The target is a bacterial helix-turn-helix conjugative transposon-like domain-containing protein, possibly just one domain of it.

Target sequence: MTTKKFDSDFDERGLLPYPVIVAATKGDPDAMKIVLQNYDAQIAALSVRKYRDERGNTYFGIDEDIRDRLRSRLIRAVLDFQF

Starting nanobody binder (both chains are numbered sequentially): QVQLQESGGGLVQAGGSLRLSCAASGSLSSLSPVGWYRQAPGKQRELLASILGEAMTKYADSVKDRFTISRDNAKNTVYLQINSLKPEDTAVYYCNSKNILDEDPDPKYWGQGTQVTVSS

Backbone model:
């Protein structure tokens, strides 16, 4: 039975598969994409800012600059995730 | 500013178990890595386990079969379950974090830790 390059199923504790973790910490771009996709919603939530329109109404949107900085910091955290 | 408080240590017989807690008192992102460390007298502090978010964990080879790190973001707390304890595990246990929301994420302060003492 063949599998894709990385099995994306979490284990019974809700963890990313160990091969994905190891490959991402070594800089594998496919593994890193899996890790980043797993955290996309959390990154987006941390990037939400309150804005006001020209009438003074508030609305919420994603600050793309903050999102990009958080993605970059997460990538660095994964690359430094070693023993 | 984020402060981490360790707890859950104590005196336990060899073969016993403890659950250590690392509670954050300030704003700590659920994406910030948290590590558990220990330091025995006269030795360097060593990294035992790390968790990034809830889904990414790694362990030092010396403890990977006996220790489990977990994270409860709703309680803003990271746990280290330490099982099958040996006298060699006697040390002060610390947690620390690189807060990814900070411009300088390196850990700045260590807490007092929680003492684990394993008797034979």
């Amino acid at each position: 039975m063949t599998t894709k390059k990385f099995d994306s199923d979490f284990d019974e504790r809700g963890l990313l598969p160990y091969p994905v973790i190891v490959a991402a910490t070594k800089g594998d771009p496919d593994a890193m994409k899996i890790v980043l996709q797993n955290y996309d919603a959390q990154i987006a939530a941390l990037s939400v800012r309150k804005y006001r329109d020209e009438r003074g109404n508030t609305y919420f949107g994603i600050d793309e600059d903050i999102r990009d900085r958080l993605r970059s910091r997460l990538i660095r955290a994964v690359l430094d995730f070693q023993f | 500013q984020v402060q981490l408080q360790e707890s859950g240590g104590g005196l336990v017989q060899a073969g016993g178990s403890l659950r250590l807690s690392c509670a954050a008192s300030g704003s700590l992102s659920s994406l910030s890595p948290v590590g558990w460390y220990r330091q025995a007298p006269g030795k360097q502090r060593e990294l035992l386990a790390s968790i990034l978010g809830e889904a990414m964990t790694k362990y030092a080879d010396s403890v990977k079969d006996r220790f489990t790190i977990s994270r409860d973001n709703a309680k803003n707390t990271v746990y280290l379950q330490i099982n099958s304890l040996k006298p060699e595990d006697t040390a002060v246990y610390y947690c620390n974090s690189k807060n990814i929301l900070d411009e300088d994420p390196d850990p700045k302060y260590w807490g007092q830790g929680t003492q684990v003492t394993v008797s034979s």

All structures here are computed, and so is every verdict on whether a mutation helps, harms or spares binding; none is measured.

Problem 1. What happens when the binder receives p.Leu31Tyr + p.Ile51His, in CDR1 and CDR2?

Solution. Computed binding goes down, and the starting design stays. Leu31 originally rests against target Tyr39, Gln42 and Leu46, while Ile51 only grazes target Phe81. The variant cannot be placed reliably on the target. A bulkier tyrosine may fit that helical surface poorly, but histidine could equally be responsible.

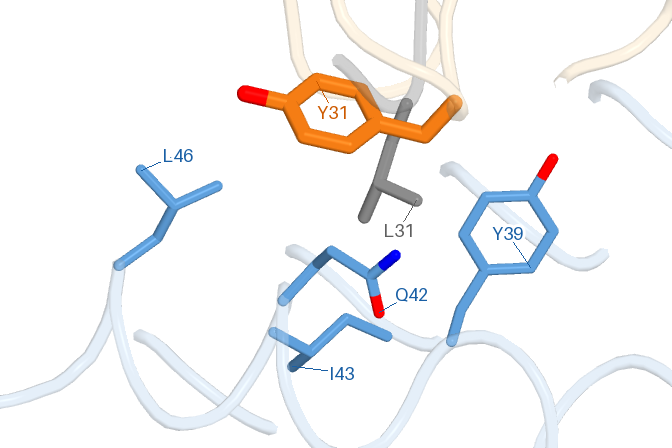
Binder p.Leu31Tyr beside target Tyr39, Gln42, Ile43 and Leu46, with the old side chain gray, the new one orange and target residues blue. These views use one predicted model apiece and draw its polar contacts as dashes; the text counts only contacts that most of the models share.

Problem 2. How does the CDR2 pair p.Leu52Phe + p.Tyr59Arg fare?

Solution. The modelled interaction gets weaker, and the pair is dropped. Leu52 nestles among target Leu74, Val78 and Phe81, and its backbone hydrogen-bonds to target Tyr39. Tyr59 merely brushes target Phe83. No dependable complex emerges, though one possibility is that a rigid ring suits leucine's hydrophobic niche poorly.

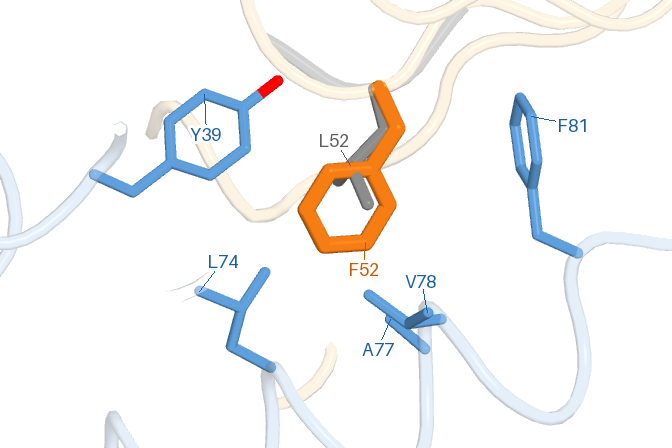
Binder p.Leu52Phe, overlaid on the earlier pose, with target Tyr39, Leu74, Val78 and Phe81.

Problem 3. What follows from p.Leu52Thr + p.Ile100Arg, in CDR2 and CDR3?

Solution. Predicted binding is sharply reduced, so neither is kept. The variant's position is uncertain. Threonine is shorter and more polar than Leu52 and probably fills its niche less well. Ile100 makes a backbone hydrogen bond to target Arg73, so arginine here may bring like charges together.

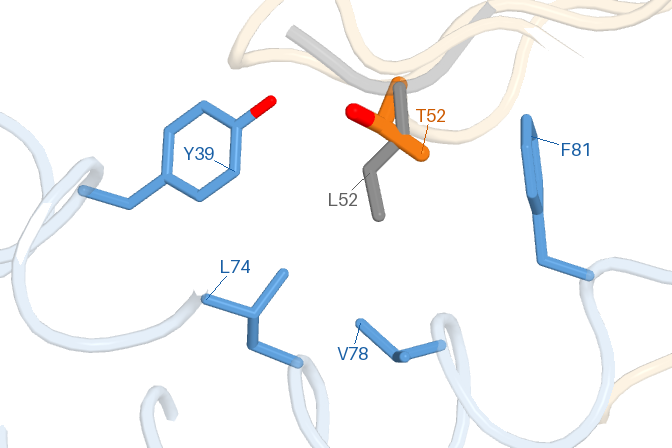
Binder p.Leu52Thr, overlaid on the earlier pose, with target Tyr39, Leu74, Val78 and Phe81.

Problem 4. What is the effect of p.Leu52Arg + p.Glu54Pro in CDR2?

Solution. The pair is predicted to be damaging and is discarded, with no trustworthy structure to inspect. Arginine would put a charge into Leu52's greasy surroundings. Proline may constrain the loop where Glu54 skims target Gly14, Leu15 and Tyr39. Aromatic, polar and charged replacements now all point to a preference for leucine at 52, although none is tested alone.

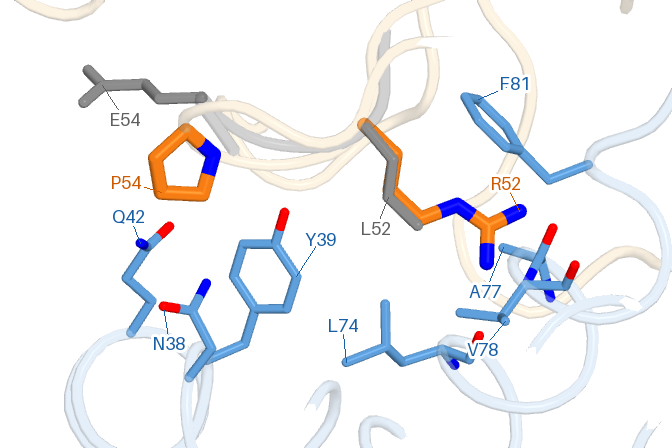
Binder p.Leu52Arg + p.Glu54Pro, overlaid on the earlier pose, with target Asn38, Tyr39, Leu74, Val78 and Phe81.

Problem 5. How does p.Ala55Asp + p.Thr57Ile + p.Glu103Asp, across CDR2 and CDR3, compare with the best design so far?

Solution. Predicted binding is essentially unchanged, and the starting design remains. Ala55 touches target Phe10 and shares a backbone hydrogen bond with target Leu16. Asp55 instead packs against target Leu15 and Leu16, bonding to the Leu16 backbone and Tyr39. Position 57 stays peripheral, while Asp103 turns a faint contact with target Arg73 into a salt bridge.

Binder Leu101 gains target Leu46 but loses its hydrogen bond to Arg73, and binder Leu52 loses target Val78. Gains and losses appear to cancel.

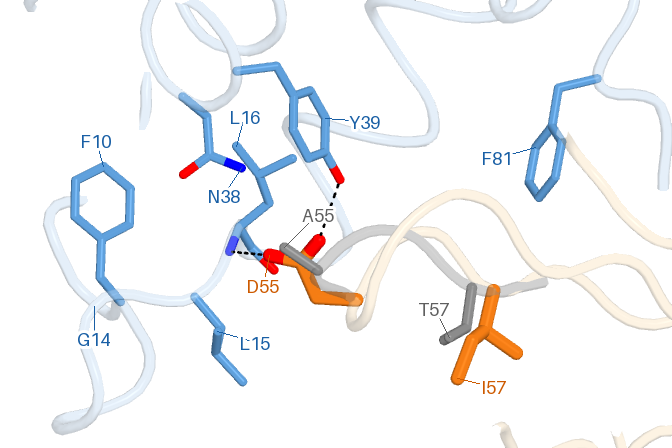
Binder p.Ala55Asp + p.Thr57Ile near target Phe10, Leu15, Leu16, Tyr39 and Phe81.

Problem 6. What does p.Lys58Phe + p.Leu101Ala + p.Asp102Glu, also across CDR2 and CDR3, do?

Solution. The set is predicted to be tolerated, without enough benefit to be adopted. Lys58 lies against target Ile21, Phe81 and Phe83, whereas Phe58 meets Phe81 and Gln82. Ala101 lacks leucine's backbone bond to target Arg73, and position 102 stays marginal. That bond seems dispensable in this combination.

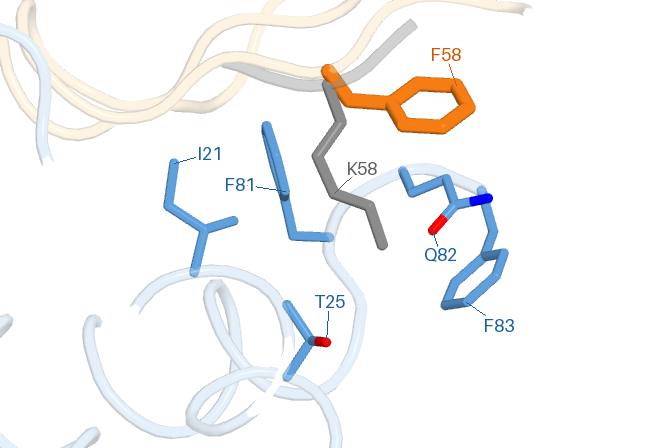
Binder p.Lys58Phe beside target Ile21, Phe81, Gln82 and Phe83.

Problem 7. What comes of p.Ser50Thr in CDR2 with p.Glu103Phe in CDR3?

Solution. Computed binding falls, and both are set aside. Ser50 sits against target Phe81, and Glu103 lightly touches target Arg73. The variant has no convincing placement. Threonine's extra methyl may crowd the first site, or losing the negative charge may matter at the second.

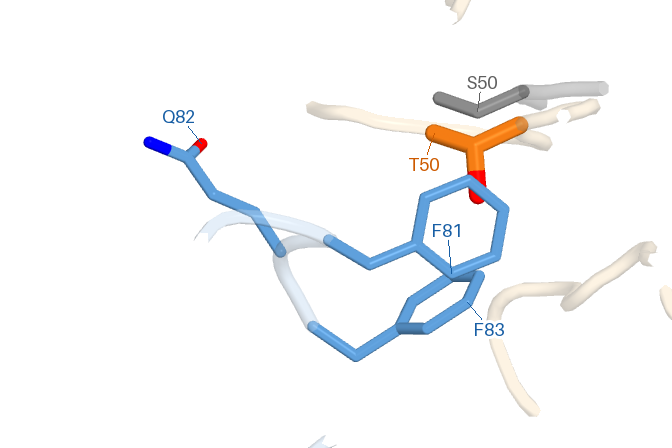
Binder p.Ser50Thr beside target Phe81, Gln82 and Phe83.

Problem 8. How does the binder respond to p.Lys58Ala in CDR2 with p.Ile100Phe + p.Leu101Arg in CDR3?

Solution. Computed binding goes up, and this becomes the best design so far. Where Ile100 offers a backbone bond to target Arg73, Phe100 packs against target Leu70, Arg73 and Leu74. Ala58 gives up target Ile21 but keeps Phe81 and Phe83, and Arg101 loses leucine's bond to Arg73.

Elsewhere, binder framework residue Leu47 reaches target Gln82, binder Ser50 hydrogen-bonds to the Gln82 backbone, and binder Met56 meets target Leu16. The ring plausibly covers a hydrophobic patch while alanine lets the binder settle closer, but the credit belongs to the set.

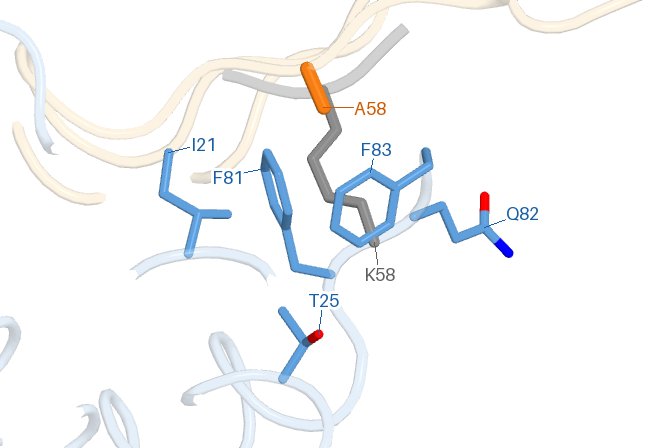
Binder p.Lys58Ala beside target Ile21, Phe81, Gln82 and Phe83.

Problem 9. What results from adding p.Ser30Asn + p.Gly53Tyr, in CDR1 and CDR2?

Solution. The modelled interaction gets much weaker, and the trial 8 design stands. Beforehand, Ser30 just reaches target Gln42 and Gly53 just reaches target Tyr39; afterwards, the arrangement is unresolved. Glycine may be needed for its small size or backbone freedom, even with so little contact.

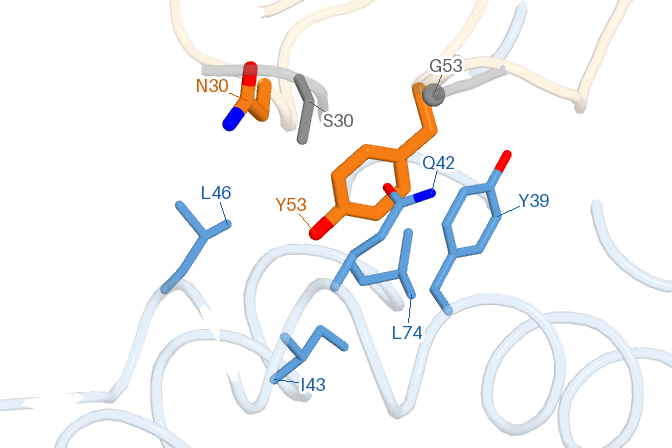
Binder p.Ser30Asn + p.Gly53Tyr near target Tyr39, Gln42, Ile43, Leu46 and Leu74.

Problem 10. What about p.Ser50Met + p.Gly53Trp in CDR2 with p.Phe100Met in CDR3?

Solution. Predicted binding is greatly reduced, and the set is rejected. Without a credible complex, the causes can only be guessed. Met50 lacks the hydroxyl that probably bonds to target Gln82, Trp53 adds a large ring beside target Tyr39, and Met100 removes the ring lying on target Leu70, Arg73 and Leu74.

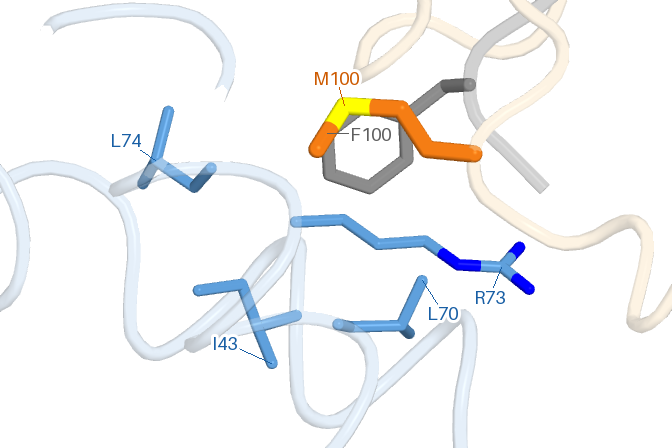
Binder p.Phe100Met beside target Ile43, Leu70, Arg73 and Leu74.

Problem 11. How do p.Ser29Gln in CDR1 and p.Thr57Lys in CDR2 affect the prediction?

Solution. Computed binding goes down, so the pair is left behind. Gln29 loses serine's glancing contact with target Leu46. Lys57 still skims target Ile21 and Phe81 but no longer Leu15. Such small contact changes do not explain the decline well.

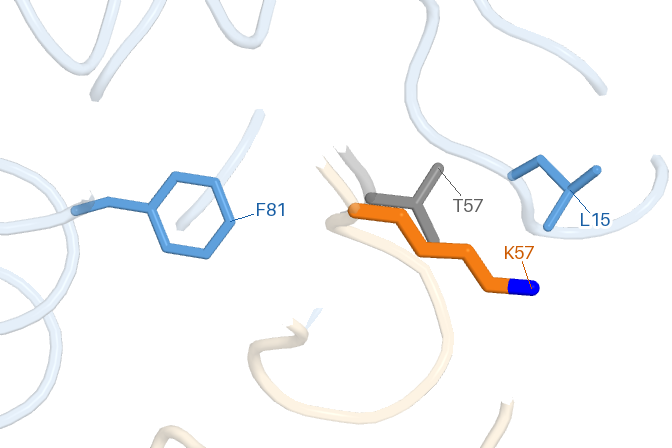
Binder p.Thr57Lys beside target Leu15 and Phe81.

Problem 12. What is the outcome of p.Ala55Ser + p.Tyr59Arg in CDR2?

Solution. The pair is predicted to be advantageous and joins the best design so far. Ser55 keeps alanine's packing and backbone pairing with target Leu16, and exchanges a backbone bond to target Tyr39 for a hydrogen bond to target Asn38. A small hydroxyl plausibly suits this polar spot.

Neither residue at 59 holds a lasting contact, so any contribution from arginine is unexplained. Its presence here does make p.Leu52Phe the likelier culprit in trial 2.

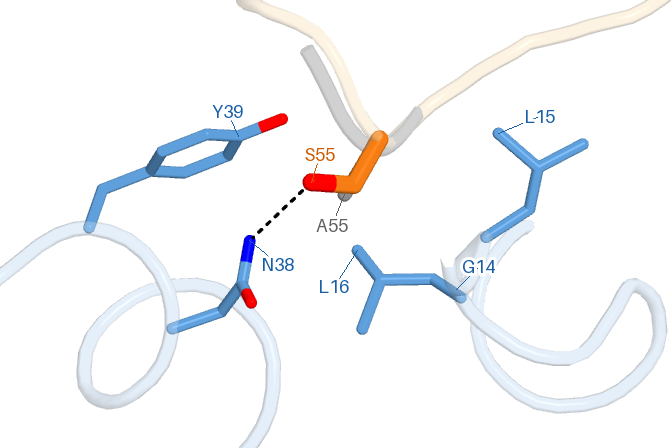
Binder p.Ala55Ser beside target Gly14, Leu15, Leu16, Asn38 and Tyr39.

Problem 13. What happens with p.Thr57Leu + p.Ala58Phe in CDR2 and p.Phe100Asp in CDR3?

Solution. Computed binding drops steeply, and the trial 12 design is retained. The variant finds no reliable position. Thr57 only brushes the target, and Ala58 rests on target Phe81 and Phe83, where phenylalanine is tolerated in trial 6. Suspicion therefore falls mainly on Asp100, whose charge might complement target Arg73 but cannot replace a ring against target Leu70 and Leu74.

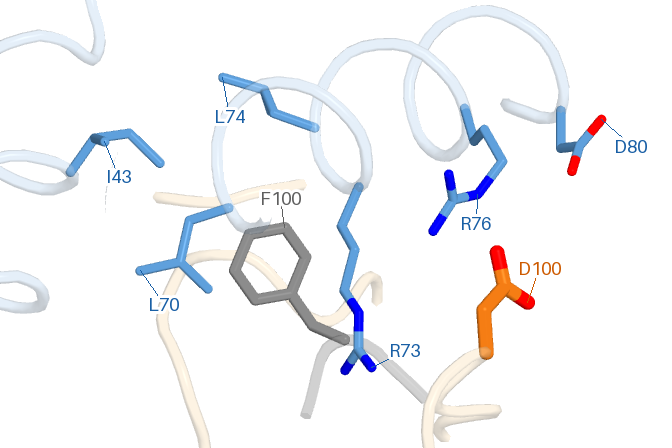
Binder p.Phe100Asp, overlaid on the earlier pose, with target Ile43, Leu70, Arg73 and Leu74.

Problem 14. How does p.Gly53Phe + p.Arg101Gly, in CDR2 and CDR3, perform?

Solution. It is predicted to be severely damaging and is not carried forward. How the variant sits is unclear. Arg101 has only faint contacts with target Leu46, Leu70 and Arg73, though glycine could loosen its loop. More telling, every aromatic tried at 53 accompanies a large predicted loss, suggesting little room beside target Tyr39.

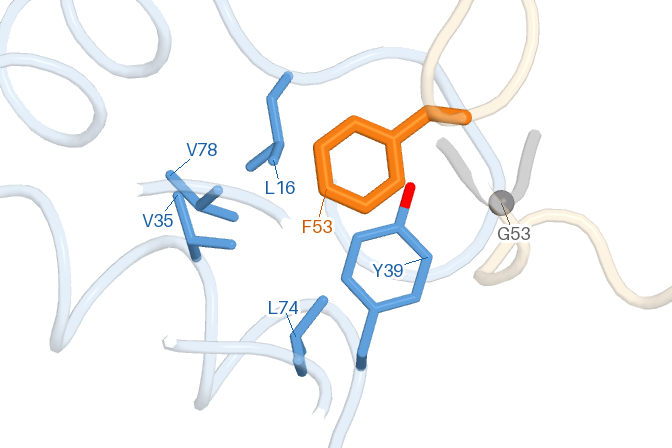
Binder p.Gly53Phe near target Leu16, Val35, Tyr39, Leu74 and Val78.

Problem 15. What do the neighboring CDR2 mutations p.Ser50Arg + p.Ile51Val do?

Solution. The modelled interaction weakens greatly, and both are dropped. Arg50 keeps target Phe81, adds Phe83 and bonds to the target Asp80 backbone. However, serine's bond to target Gln82 disappears, as does binder Leu47's packing there. Val51, like isoleucine, hardly meets Phe81. As with threonine and methionine, a larger residue at 50 may disturb the fit against the target's tail.

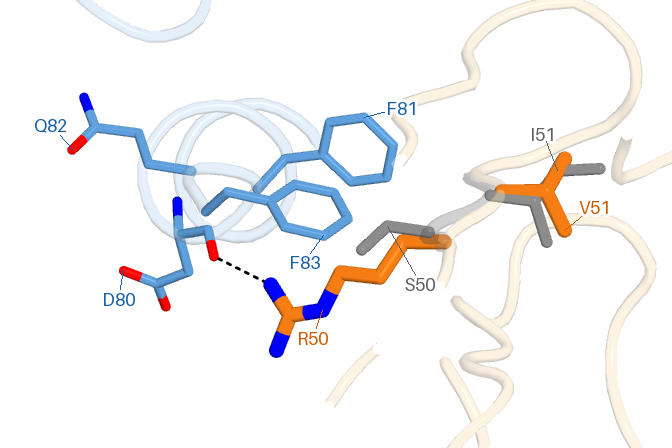
Binder p.Ser50Arg + p.Ile51Val beside target Asp80, Phe81, Gln82 and Phe83.

Problem 16. What follows from p.Ser55Thr in CDR2 with p.Arg101Leu in CDR3?

Solution. Predicted binding holds about level, so the trial 12 design stays. Thr55 preserves the hydrogen bonds to target Leu16 and Asn38 and adds one to Tyr39, but loses the packing on Leu16. Leu101 replaces arginine's faint contacts with a backbone bond to target Arg73. These extra bonds bring no clear net benefit.

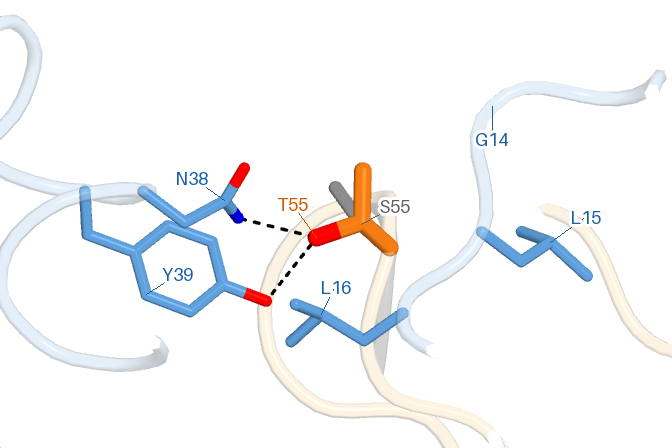
Binder p.Ser55Thr beside target Gly14, Leu15, Leu16, Asn38 and Tyr39.

Problem 17. How does p.Thr57Pro in CDR2 with p.Arg101Leu in CDR3 compare?

Solution. Predicted binding is improved, and both are kept. Pro57 packs against target Leu15, which threonine only grazes. Leu101 packs against target Leu46 and bonds through its backbone to target Arg73, while binder Ser55 gains packing on target Tyr39. Proline may steady CDR2. Since Leu101 brings no net gain in trial 16, proline or the combination probably matters, though neither mutation is isolated.

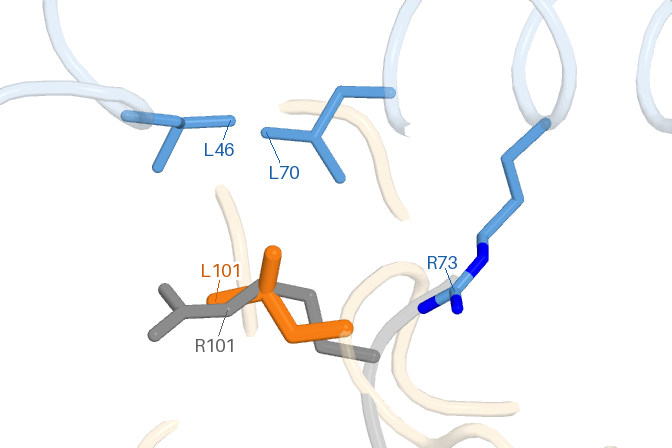
Binder p.Arg101Leu beside target Leu46, Leu70 and Arg73.

The trial 17 design is the best overall, with a confidently modelled interface and predicted binding far above the start. It carries p.Ala55Ser + p.Thr57Pro + p.Lys58Ala + p.Tyr59Arg + p.Ile100Phe, with position 101 back to leucine.

Final sequence: QVQLQESGGGLVQAGGSLRLSCAASGSLSSLSPVGWYRQAPGKQRELLASILGESMPARADSVKDRFTISRDNAKNTVYLQINSLKPEDTAVYYCNSKNFLDEDPDPKYWGQGTQVTVSS

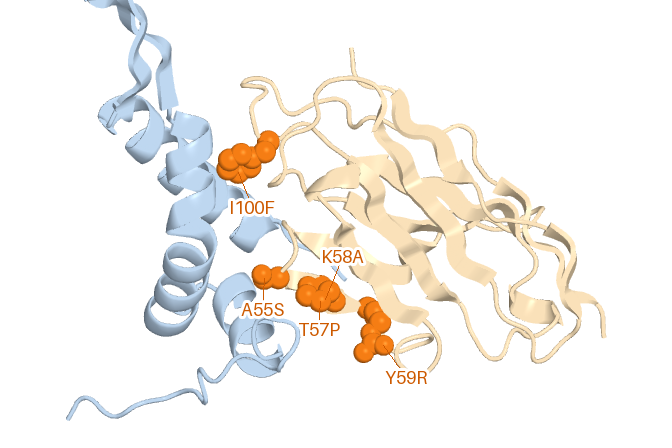
The whole final complex, with the target pale blue, the binder pale orange and side chains that differ from the start as orange spheres.

The predictions favor a hydrophobic center in CDR2. Binder Leu52 covers target Ala77, Val78 and Phe81, binder Met56 covers target Leu16, Ile21, Val35, Val78 and Phe81, and both backbones bond to target Tyr39. Compact residues surround them: Gly53, Ser55 bonding to target Gly14 and Leu16, and Pro57 on target Leu15. Binder Ser50 and Ala58, with framework Leu47, hold the target's tail from Phe81 to Phe83.

Against the target helices, the predictions favor nonpolar side chains: binder Leu31 on target Tyr39, Gln42 and Ile43, binder Phe100 on target Ile43, Arg73 and Leu74, and binder Leu101 on target Leu46. Positions 55 and 101 accept several residues. The predictions argue against replacing Leu52, putting aromatics at 53, enlarging Ser50 or placing a charge at 100, with the caution that each lesson comes from mutations made in combination.